The surface that the binder covered was largely helical, a stretch of methionines, leucines and aromatic rings interspersed with charged side chains. It belonged to an exported protein with an LTXXQ motif from Edwardsiella ictaluri, or possibly to one domain of that protein.

The target sequence: MHKTATLTLAALLMMTSFGVYADEGEPVCSWYQGNDMMQQSMDHNYMFDGVNLTEHQRQQMRDLMQTTRHGFAGVKLHDIEAMHRLVTAEQFDEIAVKTLAEKMAQESVIRQVEMARIRNMVFNLLTSDQKAQLNARYQQKIAGWQQQIAYMQNSSAQK

The starting design, a three-helix minibinder of 75 residues: SSGLSPEEEEELFRNMFKLFLMAEGIPYSPEMEEAFQEMMRQLRKEVPPEAPFKKILETFRFLMFLFFTLSPDGQ

Here is the predicted structure of the unmutated complex.
């Protein structure tokens, strides 16, 4: 048994269990006694574009996370396995492949709409200043992508 | 603790992040590895390594949730 394969399987099992996992652990009071002053003075969410979330907002977002059921449901693994069987068959069954691909595409649409709904709800828990910070970081990303595209086009033109 | 070495625990969480990205159709890029490393830094600030694994896991799930809902995916 390889460690990498074991860790990948464990990750998959933990992701498929997310929808039923609501229990809290019992007793680690010492690490929950984090300093409110320290948390307020530190950028707790600087990996998320430097937007500081209040503890109230963090709790609202935890509550929202717990009410959503979005995850790696076993249906996705089943579809992956089904596609593998079709791809490795001696005969290529184009109709079966297309049917499965359309099913997976429709499931992807449903997941994308639900994630967009969640993102909208999260965004609207933010203050106007926090919204402006995220929008400014988005504009920086767009400008950076435009520069990269222009660079690649210029490098290609030099050939 | 989970009984995993720190390196094995990090790889477990990286694989969880990769699987979620794959399910959302987002490629694993150098930018995603950087985001993952930032999530691990934040995790280590919020939860001591000796905490029950359940709390470590729930905190990481929350950090992933924030990442996917506050930052547009793949941007």
């Amino acid at each position: 048994m390889h460690k990498t394969a074991t860790l990948t399987l464990a990750a998959l099992l933990m992701m498929t269990s997310f929808g039923v996992y609501a229990d809290e652990g019992e007793p680690v009071c010492s690490w929950y006694q984090g300093n409110d002053m320290m948390q307020q003075s530190m950028d707790h969410n600087y990996m998320f574009d430097g937007v500081n979330l209040t503890e109230h907002q963090r709790q609202q977002m935890r509550d929202l996370m717990q009410t959503t059921r979005h995850g790696f449901a076993g249906v996705k693994l089943h579809d992956i396995e089904a596609m593998h069987r079709l791809v490795t068959a001696e005969q290529f069954d184009e109709i079966a492949v297309k049917t499965l691909a359309e099913k997976m595409a429709q499931e992807s649409v449903i997941r994308q709409v639900e994630m967009a709904r969640i993102r909208n709800m999260v965004f609207n828990l933010l203050t106007s200043d926090q919204k402006a910070q995220l929008n400014a970081r988005y504009q920086q990303k767009i400008a950076g992508w435009q520069q990269q595209i222009a660079y690649m086009q210029n490098s290609s033109a030099q050939k | 603790s989970s009984g995993l070495s720190p390196e094995e625990e990090e790889e477990l969480f990286r694989n969880m992040f990769k699987l979620f990205l794959m399910a959302e159709g987002i490629p694993y890029s150098p930018e995603m590895e950087e985001a993952f490393q930032e999530m691990m830094r934040q995790l280590r600030k919020e939860v001591p390594p000796e905490a029950p694994f359940k709390k470590i896991l729930e905190t990481f799930r929350f950090l992933m949730f924030l990442f996917f809902t506050l930052s547009p995916d793949g941007q």

Every structure and outcome here was computed by predictive modelling, not measured. Each mutant was made from the incumbent, the best binder design up to that point, and compared with it.

The first mutation was G74→F, in the binder's C-terminal loop, where glycine had no steady contact. It was predicted to improve binding, and the mutant became the incumbent. The ring lay against target R119, probably on the aliphatic part of that side chain, and binder E24 gained a salt bridge to the same arginine.

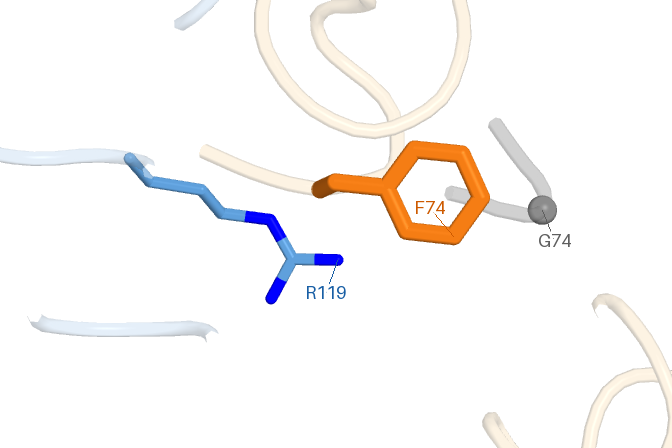
G74→F beside target R119, with the old side chain gray, the new one orange and target residues blue. Each close-up shows one of several predicted models, with close polar atoms joined by dashes; only those that persist from model to model count as bonds in the text.

F20→W, P48→M and T69→D came together. In helix 1, F20 had touched target M15 and F72; loop residue P48 had met target Y32; and in helix 3, T69 had rested on target R119 and V122. With these changes, the incumbent was expected to remain by far the better binder. The mutant could not be placed reliably. A bulkier ring or a charge beside valine might have been responsible, but neither was tested alone.

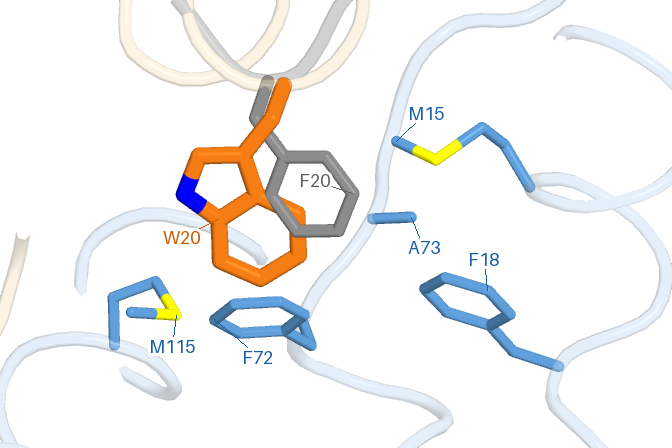
F20→W with target M15, F72 and M115.

E38→W replaced a helix 2 glutamate lying against target M47 and F48. Neither mutant nor incumbent emerged as the better predicted binder, so the incumbent stayed. Tryptophan kept those neighbors and reached target N45, apparently to little benefit.

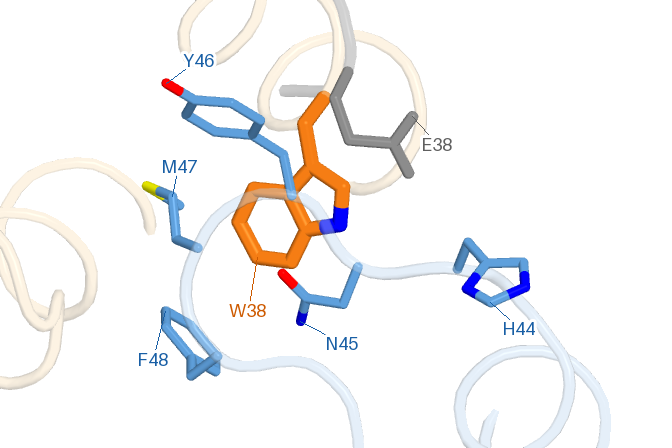
E38→W with target N45, M47 and F48.

L12→I and F20→D both altered helix 1, where L12 had touched target A10, A11 and M14, and F20 target M15 and F72. The pair improved predicted binding and was carried forward. Isoleucine added target L7, while aspartate hydrogen-bonded to the backbone of target F72. Binder L19 and A23 also settled against that phenylalanine, perhaps using room the old ring had vacated, though the credit could not be divided between the mutations.

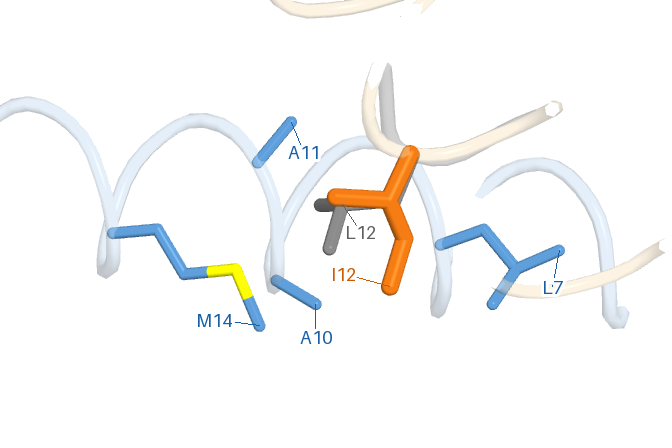
L12→I with target L7, A10, A11 and M14.

P52→W and F74→Q changed loop residues that had rested on target W31 and R119, respectively. Were both adopted, the incumbent would be much the stronger predicted binder. No dependable pose emerged. Losing the ring at 74 plausibly undid the earlier gain, but replacing a rigid proline could also have mattered.

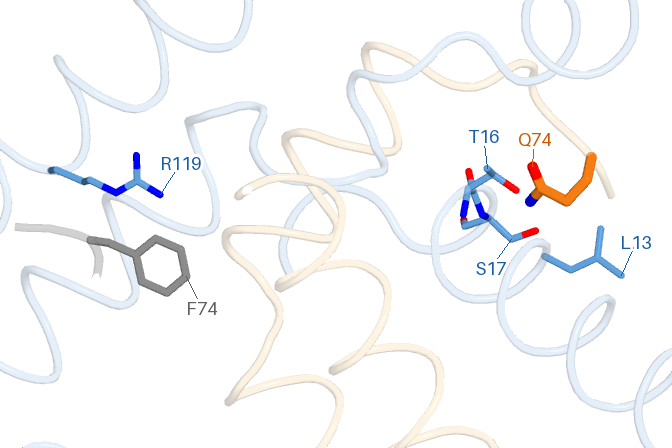
F74→Q with target L13, T16, S17 and R119.

F62→W and F65→Y enlarged neighboring rings on helix 3. F62 had contacted target R58, M61, R62 and M65, and F65 target M61, L64, M65, H70, I118 and V122. Of the two designs, the predictions strongly preferred the incumbent. The mutant's position was uncertain, suggesting that this mostly nonpolar patch had little room for extra bulk, a hydroxyl, or both.

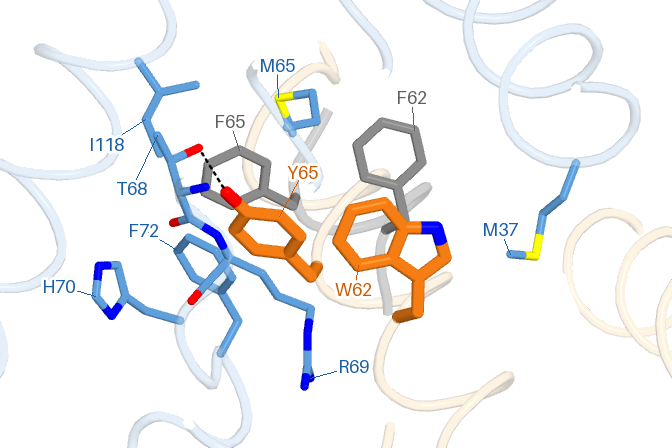
F62→W and F65→Y with target M65, H70, F72 and I118.

The next mutant combined I12→L, E38→W and R61→K. I12 had touched target L7, A10, A11 and M14, E38 now only grazed target M47, and R61 in helix 3 hydrogen-bonded to the backbone of target M14. The set was a computed improvement and became the incumbent. Leucine kept target A10 and A11, lysine preserved the hydrogen bond, and tryptophan spread across target D43, Y46, M47 and F48. That broader packing may have helped, but E38→W had been neutral alone in an earlier background, so no single mutation could be credited.

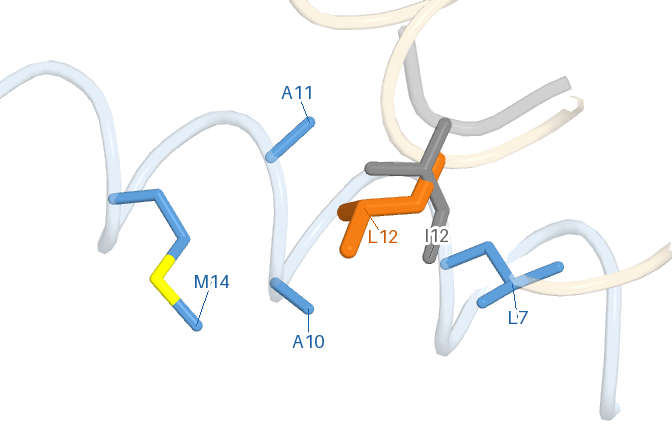
I12→L with target L7, A10, A11 and M14.

D20→M replaced the aspartate that touched target M15 and bonded to the backbone of target F72. With methionine there, the incumbent was predicted to keep its lead. The new side chain lay against target M15, F72 and A73, but the hydrogen bond disappeared, as did binder L19's contact with target F72. A short polar anchor seemed more useful here than added nonpolar surface.

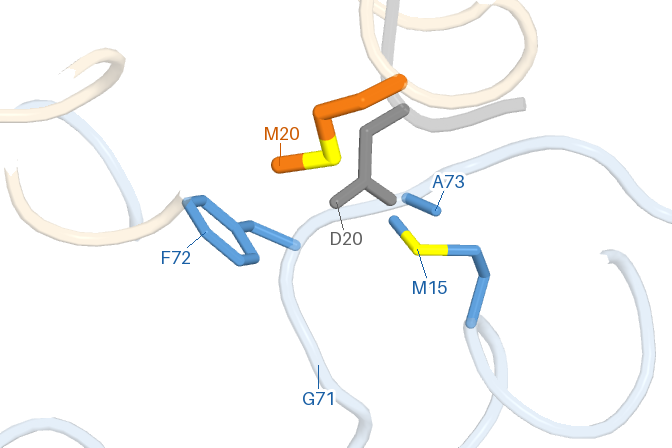
D20→M with target M15, G71, F72 and A73.

L66→M altered a helix 3 residue seated against target F48 and M61. The better modelled binder of the two was the incumbent. Methionine kept both partners, while binder L4 and E8 lost their hold on the target's N-terminal helix. The local contacts did not explain the decline, although a more flexible side chain may have seated less firmly.

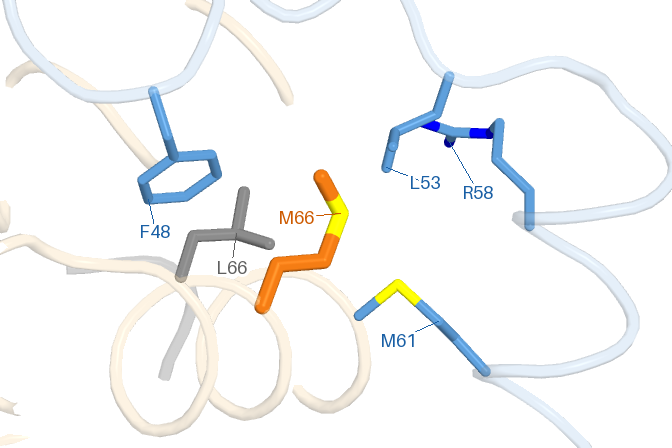
L66→M with target F48, L53, R58 and M61.

F68→Y added a hydroxyl to a helix 3 residue that made a backbone hydrogen bond with target R119. It was a large setback for predicted binding. That bond survived, but binder E24 traded target R119 for R111, and binder L19 and D20 lost their links to target F72. These losses probably mattered, though how the hydroxyl caused them was unclear.

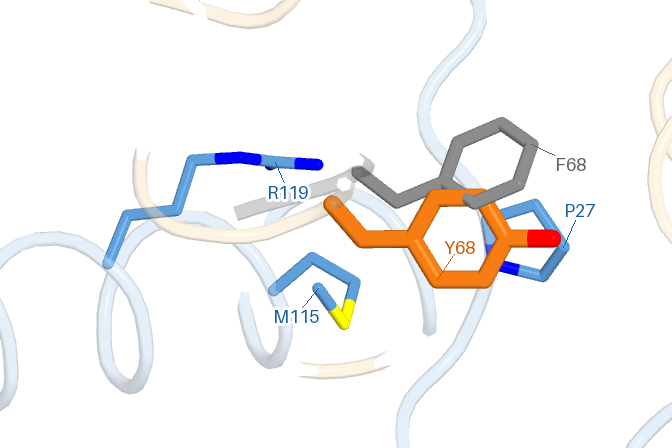
F68→Y with target P27, M115 and R119.

M16→V and R44→L were paired. M16 in helix 1 had touched target A11 and M15, whereas R44 in helix 2 had no lasting contact. If made, they would leave the incumbent far ahead in predicted binding. Valine kept the same partners and leucine found none, yet the binder shifted and its K45 lost a salt bridge to target D43. Valine's shorter reach and weaker helix preference offered one possible explanation.

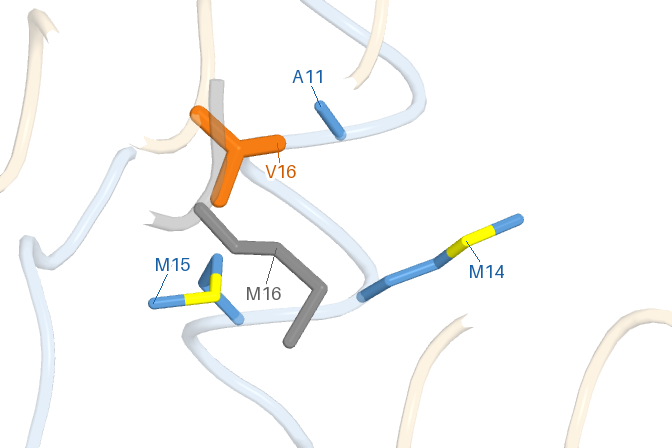
M16→V with target A11, M14 and M15.

E24→L removed the helix 1 glutamate paired with target R119. Between mutant and incumbent, the incumbent was predicted to bind far better. Leucine merely brushed target M115, the pose moved, and binder E8 and E11 came away from target L7. The salt bridge had probably helped hold the whole helix in register.

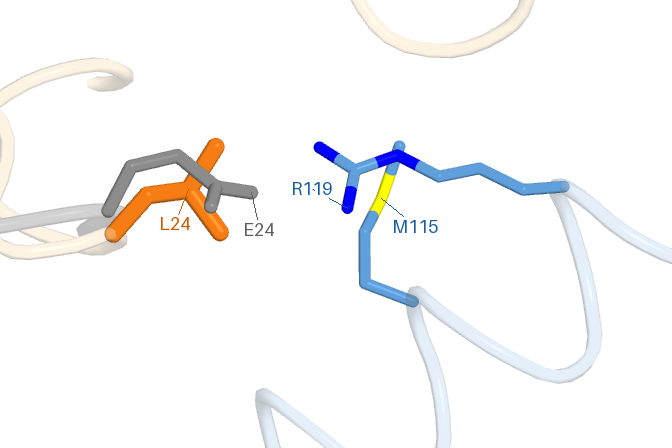
E24→L with target M115 and R119.

E46→W replaced the helix 2 glutamate that formed a salt bridge with target R58. Introduced into the incumbent, it weakened predicted binding. Tryptophan made only glancing contact with target W31 and R58, apparently too little to repay the lost charge pair.

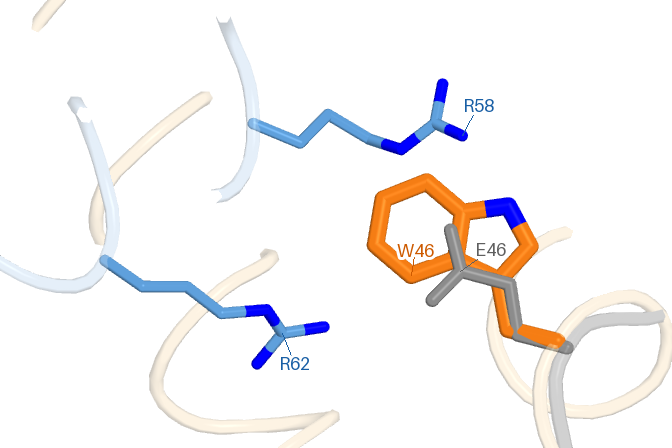
E46→W with target R58 and R62.

E46→L, K61→H and F62→V were combined. E46 had paired with target R58, K61 had bonded to the backbone of target M14, and F62 had covered target R58, M61, R62 and M65. Had they been kept, the incumbent would have been much the better binder by prediction. No reliable complex was obtained. Losing a charge, a long hydrogen-bond donor and a ring at once could have harmed several anchors.

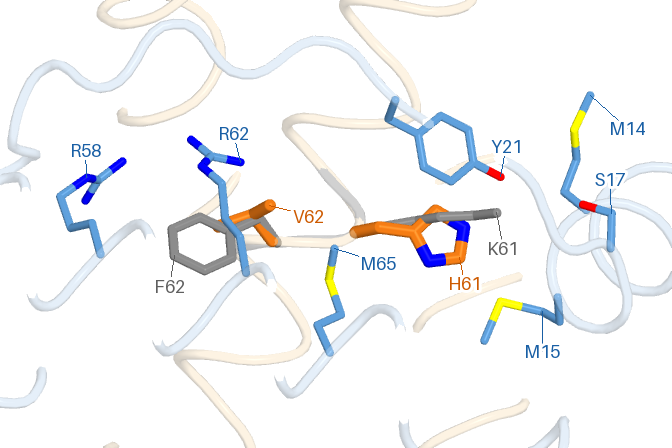
K61→H and F62→V with target M14, R58, R62 and M65.

E8→Q, R41→T and Q75→V spanned the binder. In helix 1, E8 had formed a salt bridge with target K3 and touched target L7; R41 in helix 2 had paired with target D43; and terminal Q75 had skimmed target F123 and Y138. The computed comparison heavily favored the incumbent. The pose shifted, Q8 and T41 held no steady contacts, and V75 only grazed target Y138. The missing salt bridges were the likeliest cause.

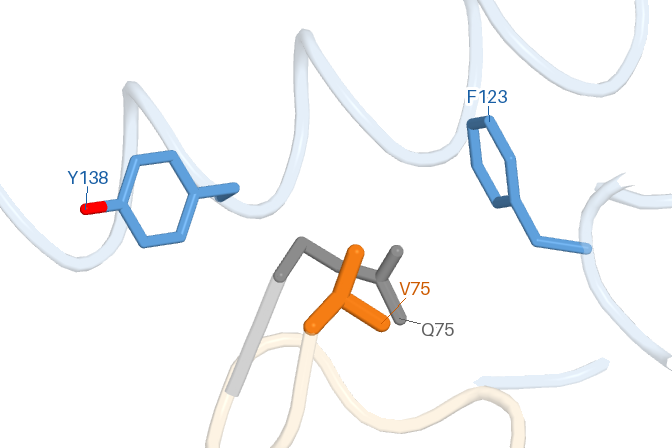
Q75→V with target F123 and Y138.

E8→Q was also tried with E34→A and L70→F. E8 had engaged target K3 and L7, E34 in helix 2 target Y46, and L70 in helix 3 target F48, M61 and V122. Together they sharply reduced predicted binding. Alanine retained target Y46 and phenylalanine additionally reached target L126 and L134, but the binder moved and Q8 again let go. Both E8→Q mutants lost contacts along the target's N-terminal helix, which implicated that mutation without isolating it.

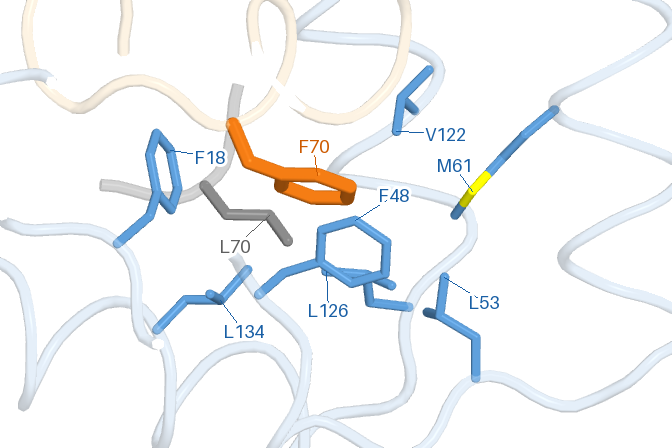
L70→F with target F48, M61, V122, L126 and L134.

N15→S shortened a helix 1 residue in light contact with target L7, T8 and A11. The mutant was expected roughly to match the incumbent, which was retained. Serine brushed the same residues, suggesting that little depended on the amide.

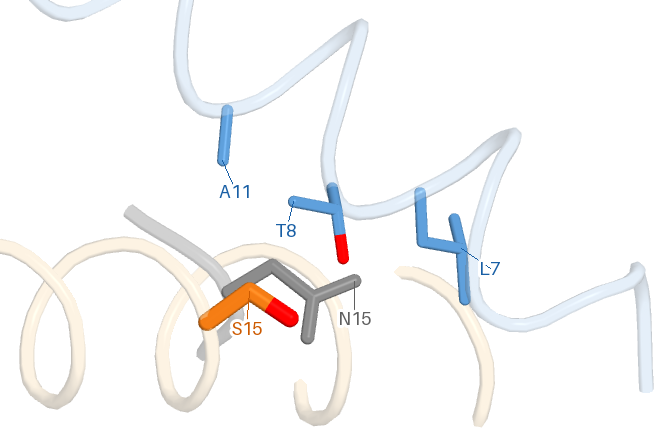
N15→S with target L7, T8 and A11.

E34→A, F53→R and F65→H came as a set. E34 had touched target Y46, F53 in helix 3 target M14, and F65 the patch around target M61, L64, M65, I118 and V122. Of the two designs, the incumbent was the better predicted binder by a wide margin. The mutant had no trustworthy pose, plausibly because charged or polar groups now faced nonpolar surfaces.

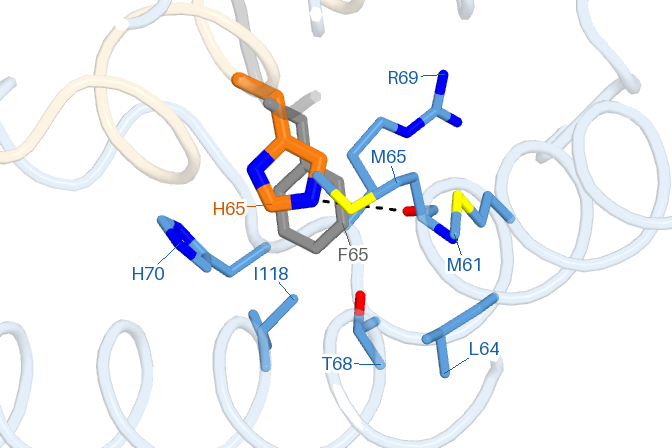
F65→H with target M61, L64, M65 and I118.

The best design overall carried F20→D, E38→W, R61→K and G74→F, with position 12 back to leucine. It was predicted to bind far better than the starting design, through a confidently modelled interface.

Its sequence: SSGLSPEEEEELFRNMFKLDLMAEGIPYSPEMEEAFQWMMRQLRKEVPPEAPFKKILETFKFLMFLFFTLSPDFQ

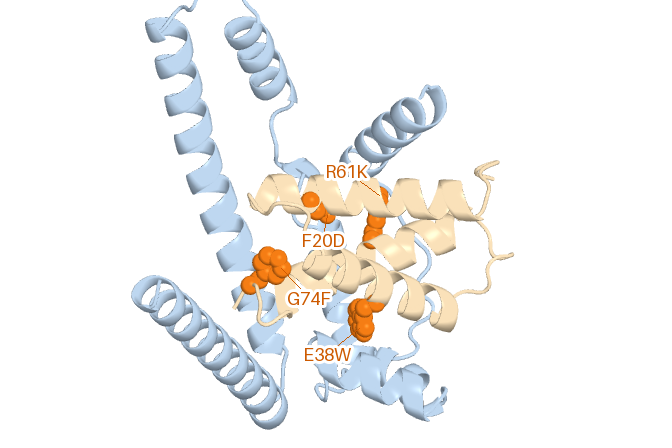
The final complex, with the target pale blue, the binder pale orange and side chains that differ from the start as orange spheres.

The predictions favored a nonpolar center on helix 3, with binder F62, F65, L66 and L70 covering target F48, M61, M65, I118 and V122. On helix 1, binder L12, M16 and L19 lined the target's A10-to-M15 stretch. Around these, the preferred binder offered acids at 8, 24 and 46 for target K3, R119 and R58, and a base at 41 for target D43. It also had a short hydrogen-bonding side chain at 20, a long basic one at 61 and a phenylalanine at 74 against target R119. Positions 15 and 38 tolerated the substitutions tried.

The predictions disfavored trading salt bridges for hydrophobic bulk, methionine at 20 or 66, and a hydroxyl on F68. Resizing the central rings or making them more polar also fared badly, although that evidence came only from combined mutations.